# Substitutions in a minibinder against a Priestia nucleotidyltransferase

Target, a nucleotidyltransferase from Priestia: MRKIVQYETKWSLLYQMEKEALLNTLKDFSVDIEHIGSTSVPGLAGSPIVDILIGVKREEDINEVRAILKNKSHVYVAEKEMFVLLKEGVPAAHYPPIMTAKNARRLIPHDARRSHVYVTVSESPYWNERINFREQLRSSERARKKYEGMKYELSKRLWNDISTYEYKKEEFIQRSL

Starting binder: MKKYTSAELNAMTSEELAAVGRADGIALDMFIALIRIVDLTKEERLYFVDKLETIFANDPEKMERIAAFRAEVEAQ

This is the structural model for those sequences.
């Protein structure tokens, strides 16, 4: 279910291609696009789903950016302000364009997902927290091993309430800031 | 493009990898160069060629270059 795999350079290549596609889609907006999550950290084992953070520079653009991505993305999970981009061969028509976090966890297997795209305001608290956490992991092998250990222990459990897993992961991130 | 070992490439962030590829110019040139040097199986290389076709679908000149690159990968 939640696979933990060794870091691979192909994740960085995939991110760069996703970024190019997103910049083309969002060419009329001023955005920052960043690689986040475990795939952004060389040497860090983790889930092989590329996490992408889009920051709109003008807060008034955020609703239009989200609307465009709904038309260019696979599934929106409003509670997480996140799009799930499905692997090729999995048509978006198989899923409602908007799903609850519970239904997305239950119905969209992780091996069907190529990327998660989060949309926020550039340099907002959320933006800064994710970038700062990435930089801590990039700069410290001890931090990487500690985070890997936490994720490995959580992944070994049979999760009936996956929101507990995500909550524990977020708690770890906040404690590390 | 400068030569890099697999270990050196594995240590790069996505930003560092993009910087290596951008030494060669435009985005398509960067992606082709990166697909050649990153440690990928043939199946994975073809997957990334498919993505290039999606990204550049509206550019006939780039699509012609991608088709030539696909033939190169298929001949491996």
């Amino acid at each position: 279910m939640r696979k933990i795999v060794q870091y691979e350079t192909k994740w960085s290549l995939l991110y760069q291609m996703e970024k190019e596609a997103l910049l083309n889609t969002l060419k009329d907006f001023s955005v920052d696009i960043e690689h986040i999550g475990s795939t952004s950290v060389p040497g860090l084992a983790g889930s092989p789903i590329v996490d992408i953070l889009i920051g709109v520079k003008r807060e008034e653009d955020i609703n239009e950016v989200r609307a465009i991505l709904k038309n260019k993305s696979h599934v929106y999970v409003a509670e997480k302000e996140m799009f799930v981009l499905l692997k090729e061969g999995v048509p978006a028509a198989h899923y409602p364009p908007i799903m609850t976090a519970k239904n997305a966890r239950r119905l969209i297997p992780h091996d069907a997902r190529r990327s998660h795209v989060y949309v926020t305001v550039s340099e907002s608290p959320y933006w800064n927290e994710r970038i700062n956490f990435r930089e801590q992991l990039r700069s410290s092998e001890r931090a990487r091993k500690k985070y890997e250990g936490m994720k490995y222990e959580l992944s070994k459990r049979l999760w009936n309430d996956i929101s507990t897993y995500e909550y524990k992961k977020e708690e770890f991130i906040q404690r590390s800031l | 493009m400068k030569k890099y070992t697999s270990a050196e490439l594995n240590a790069m962030t996505s930003e560092e990898l993009a910087a290596v590829g951008r030494a060669d110019g435009i985005a398509l040139d960067m992606f082709i160069a990166l697909i050649r040097i990153v440690d990928l199986t043939k199946e994975e290389r073809l997957y990334f060629v498919d993505k290039l076709e999606t990204i550049f679908a509206n550019d006939p000149e780039k699509m012609e270059r991608i088709a030539a690159f696909r033939a190169e990968v298929e001949a491996q």

All structures and effects on binding described here come from computation, and none is measured by experiment.

## Mutant 1: F31H, D39E

If we introduce F31H and D39E, we see looser predicted binding than with the starting design. Binder F31 lies against target Q16, M17 and E20, whereas H31 reaches only Q16 and M17. Binder L17 and A18 also lose contact with target S12 and Q16, respectively. Position 39 has no stable partner in either form. The sparser packing in this model may explain the decline, though neither substitution is isolated. The starting design remains the parent.

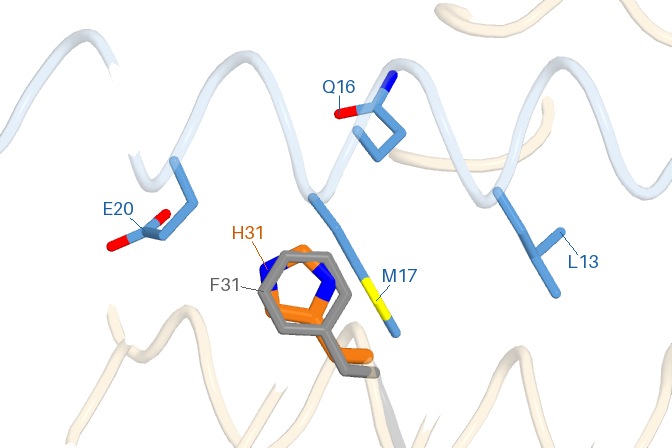
F31H beside target L13, Q16, M17 and E20, with the old side chain gray, the new one orange and target residues blue. Here and below, any dashes link polar atoms that lie close in one sampled model; the discussion ignores those that don't recur across predictions.

## Mutant 2: A11M, S14T, E15L

Incorporating A11M, S14T and E15L is predicted to reduce affinity sharply. In the parent, binder S14 nestles among target S12, Y15 and H35 and hydrogen bonds to H35. Binder E15 forms salt bridges with target R134 and R138, while A11 only grazes target P42. The mutant cannot be placed reliably on the target, so crowding by threonine's extra methyl group is only a conjecture.

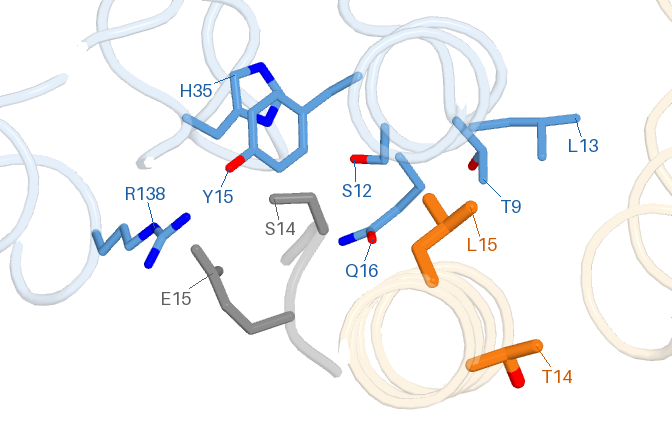
S14T and E15L laid onto the parent's pose, near target S12, Y15, H35 and R138.

## Mutant 3: T13S, S14E, E15S

Next to the parent, the T13S, S14E, E15S mutant is predicted to bind far worse. Again no trustworthy complex emerges. Binder T13, which rests on target P42 and R138, loses a methyl group, and E15 loses its charge. A long, charged glutamate probably also suits the close quarters of binder S14 poorly. The parent stays.

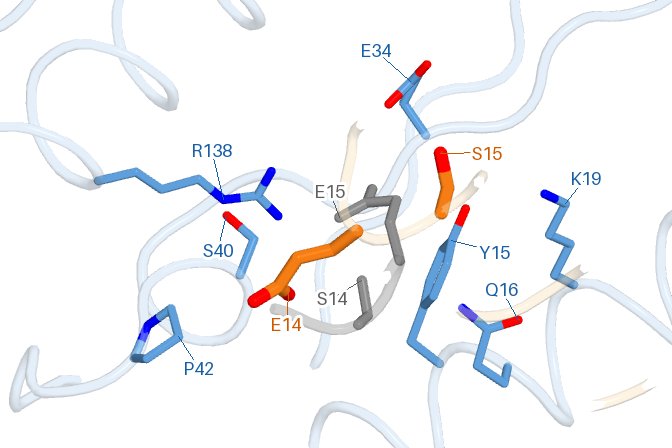
S14E and E15S laid onto the parent's pose, near target Y15, Q16, E34 and R138.

## Mutant 4: S6K, K51R, T54R

With S6K, K51R and T54R in place, the modelled binder appears to outbind the parent. In binder helix 4, R51 keeps lysine's salt bridges to target E18 and E88, and trades packing on target L14 and M17 for contact with the like-charged target R114. Binder R54 reaches target E88, where threonine had no lasting contact. Position 6 stays unengaged. Long, positive side chains plausibly suit this acidic patch. All three substitutions carry forward.

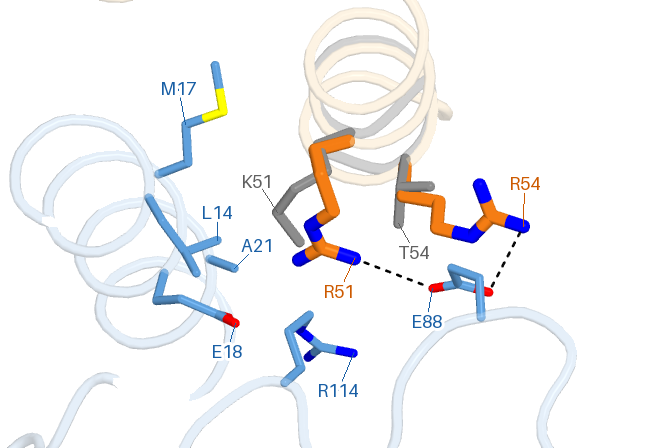
K51R and T54R with target L14, M17, E18, E88 and R114.

## Mutant 5: I26G, F31H

The predicted effect of I26G and F31H on affinity is strongly beneficial. Binder H31 retains contact with target Q16 and M17 and now hydrogen bonds to target E20, which phenylalanine cannot do. Binder F56 also settles against E20. Loop position 26 has no stable target contact before or after.

Mutant 1 has the same histidine but lacks this bond. Glycine may let the loop adjust and position helix 3 better, although I26G is never tested alone. This mutant becomes the parent.

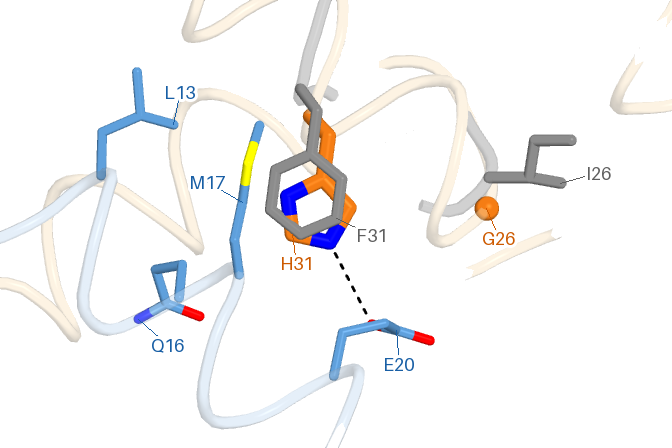
F31H and I26G, with target L13, Q16, M17 and E20.

## Mutant 6: L9S, S14G, F56A

Scoring L9S, S14G and F56A suggests much poorer predicted binding. Binder G14 makes backbone hydrogen bonds to target S12 and Q16 but has no side chain for target Y15 and H35. Binder A56 falls short of target E20, and the bond from binder H31 to E20 disappears. New contacts, including those of binder S9 with target T9, apparently cannot offset the losses at both sites.

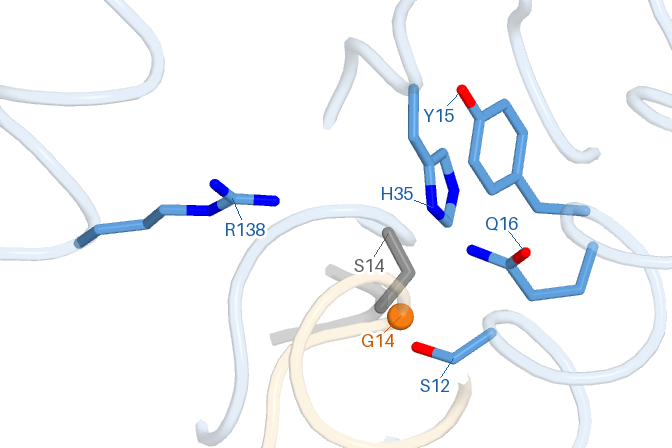
S14G among target S12, Y15, Q16 and H35.

## Mutant 7: L9E, S14A

If we introduce L9E and S14A, the model shows looser binding. Binder E9 gains packing and a backbone hydrogen bond with target T9, which leucine only brushed. Binder A14 still fits against target S12 and Y15 but loses target H35. The missing serine hydroxyl is a likely cause, consistent with the glycine result, though binder E15 also loses its salt bridge to target R134.

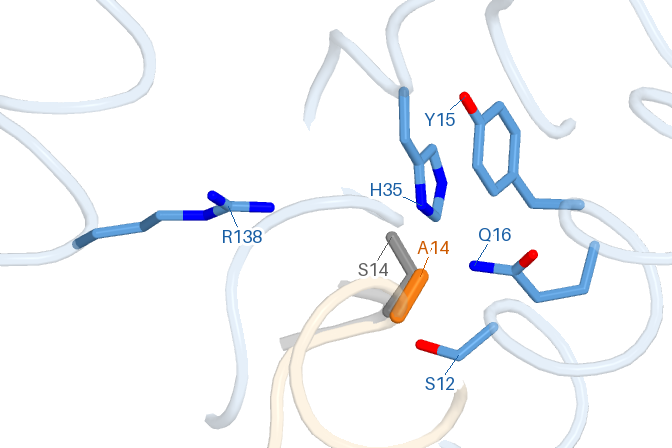
S14A among target S12, Y15, Q16 and H35.

## Mutant 8: A11M, I35E, F48V

Incorporating A11M, I35E and F48V is expected to reduce affinity greatly. Binder F48 spans target L13, L14 and M17, while the smaller valine reaches only M17. Binder I35 also lies on M17, and glutamate gives up that contact while bringing a charge near the nonpolar patch. Position 11 remains marginal. Poorer hydrophobic coverage probably contributes, along with lost contacts from binder H31 and F56 to target E20.

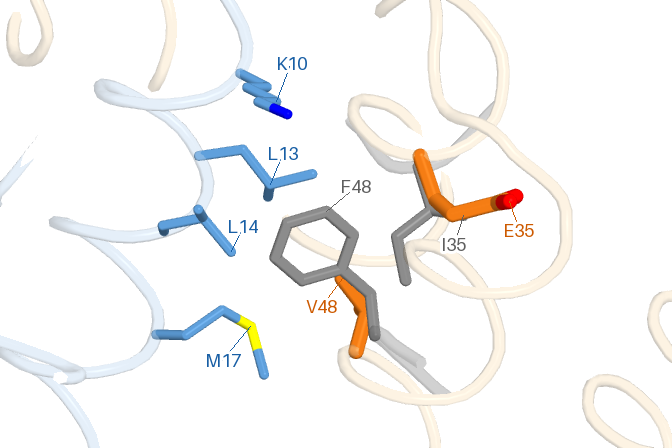
F48V and I35E facing target K10, L13, L14 and M17.

## Mutant 9: S14E, V38M, F48I

Compared with the parent, the S14E, V38M, F48I mutant is computed to bind much worse. Its placement is too uncertain to assign contacts. Binder V38 had touched target T9 and K10, and methionine's effect there is unknown. The other substitutions repeat two suspected liabilities: replacing the serine that bonds to target H35, and removing the ring that covers target L13, L14 and M17.

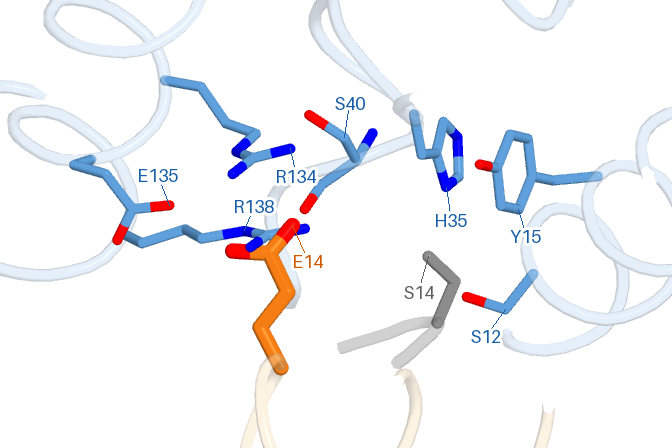
S14E laid onto the parent's pose, near target S12, Y15, H35 and R138.

## Mutant 10: A11Q, L17S, L34Y

With A11Q, L17S and L34Y in place, the binder is predicted to fall far below the parent. No dependable bound arrangement is found. In the parent, binder L34 rests on target L13, while A11 and L17 only skim the target. Tyrosine may be too bulky at 34, or serine at 17 may weaken the binder's own packing, but the contacts cannot settle this.

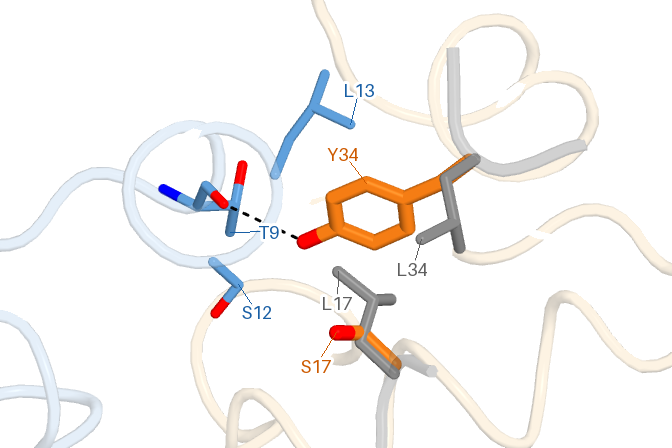
L34Y and L17S near target T9, S12 and L13.

## Mutant 11: E15P, L17I

The expected effect of E15P and L17I on affinity is detrimental. Binder P15 loses glutamate's salt bridges to target R134 and R138, and I17, like leucine, makes only glancing contact. Proline also restricts the backbone and might disturb the start of helix 2 beside binder S14, so the lost charge need not be the cause. Mutant 5 remains the parent.

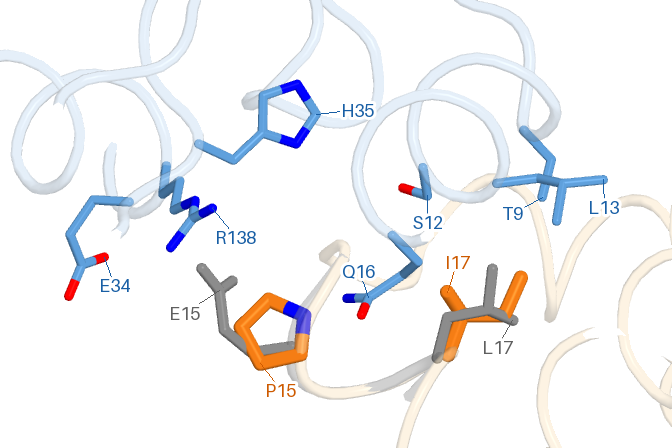
E15P and L17I with target T9, S12, Q16, E34 and R138.

## Mutant 12: L34M, R51F, I55H

Scoring L34M, R51F and I55H suggests roughly unchanged binding in the model. Binder F51 exchanges salt bridges with target E18 and E88 for packing across target L14, M17 and E18. Binder M34 keeps target L13 and adds Q16, while binder H55 leaves target M17 and lies along E20, A21 and N24. Binder H31 loses its bond to target E20. Added packing may balance the lost polar contacts. The parent is retained.

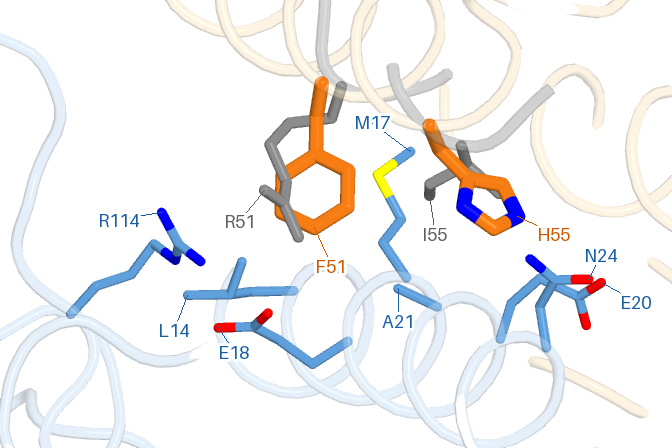
R51F and I55H along target L14, M17, E18, E20, A21 and N24.

## Mutant 13: E15D, V38I, D39E

If we introduce E15D, V38I and D39E, we see tighter predicted binding. The shorter binder D15 loses the salt bridges to target R134 and R138 yet stays near the like-charged target E34. Binder I38 keeps valine's contact with target T9 but not K10, and position 39 still has no stable partner. These contacts do not explain the gain, but they suggest those salt bridges are dispensable. All three substitutions enter the parent.

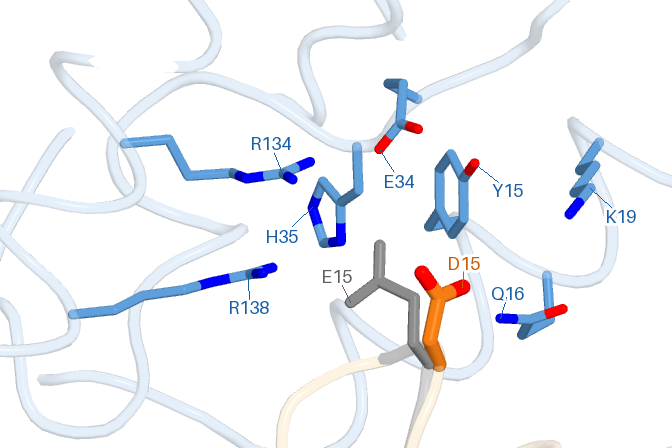
E15D near target E34, R134 and R138.

## Mutant 14: L9P, A18M, R54A

Incorporating L9P, A18M and R54A lowers predicted affinity steeply. Binder A54 loses arginine's salt bridge to target E88, while M18 touches target Q16 as alanine did. Proline at 9 may distort binder helix 1, which would fit the lost hydrogen bond from neighboring N10 to target T9. Binder S14 also lets go of target H35. Any of these losses could contribute.

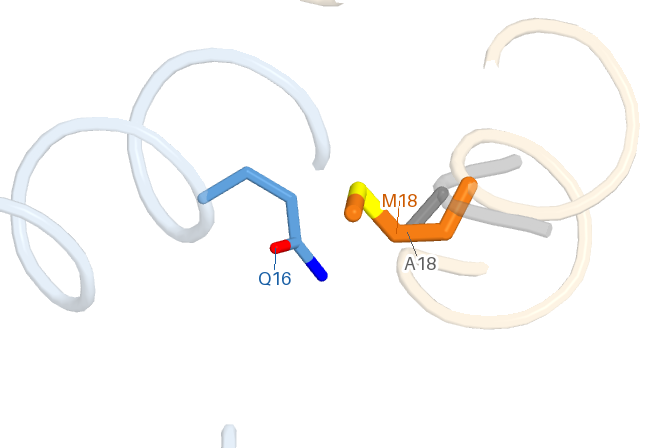
A18M beside target Q16.

## Mutant 15: H31S, I35L

Next to the parent, the H31S, I35L mutant is expected to bind worse. Binder S31 loses histidine's packing on target Q16 and its bond to target E20, and scarcely reaches target M17. Binder L35 keeps target L13 but also releases M17. New contacts from binder A27 and M30 to target E20 and Q16 seem insufficient to compensate.

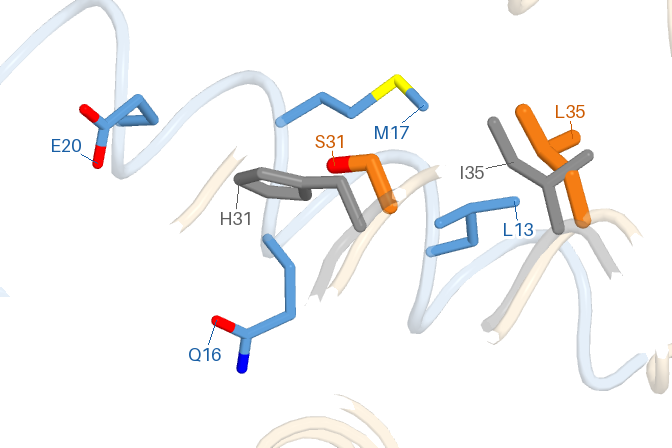
H31S and I35L facing target L13, Q16, M17 and E20.

## Mutant 16: T13S, A18R, H31W

With T13S, A18R and H31W in place, the binder is predicted to underperform the parent by a wide margin. The model finds no convincing complex. Binder A18 and H31 both lie against target Q16 in the parent, so enlarging both may overcrowd that spot. T13S also trims the side chain that meets target P42 and R138. The parent stays.

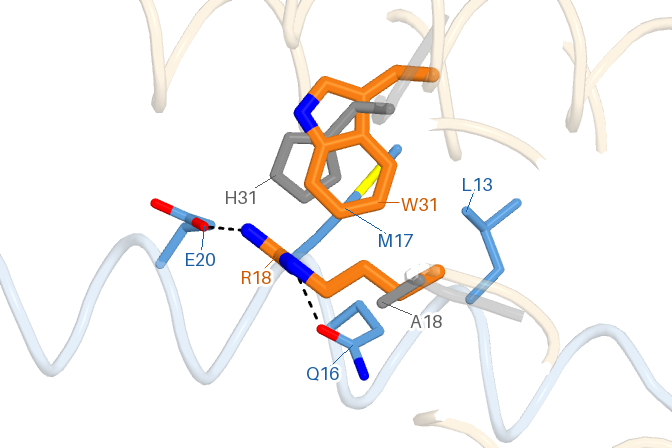
H31W and A18R near target L13, Q16, M17 and E20.

## The resulting design

Mutant 13 is the best overall, combining S6K, E15D, I26G, F31H, V38I, D39E, K51R and T54R. It is predicted to bind far better than the starting design, with a confidently modelled interface.

Final binder: MKKYTKAELNAMTSDELAAVGRADGGALDMHIALIRIIELTKEERLYFVDRLERIFANDPEKMERIAAFRAEVEAQ

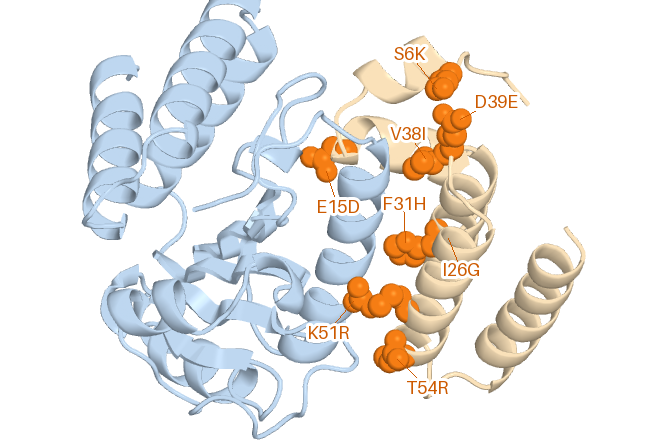
The final complex, with the target pale blue, the binder pale orange and side chains that differ from the start as orange spheres.

## What the target wants from a binder

The predictions favor hydrophobic coverage of target L13, L14 and M17, supplied by binder L34, I35, F48, L52 and I55. Around that center, they favor serine at binder position 14, which is small and can hydrogen bond to target H35. Histidine suits binder position 31 when it can bond to target E20, as it does alongside G26. Arginines at binder positions 51 and 54 complement the acidic patch of target E18 and E88, although phenylalanine at 51 is tolerated in one combination. Binder position 15 does well as aspartate even without salt bridges.

The predictions disfavor replacing binder S14, shrinking F48, charging position 35, placing proline in helices 1 or 2, and adding bulk at 18 and 31 together. Every mutant combines substitutions, so each preference for a single position remains an inference.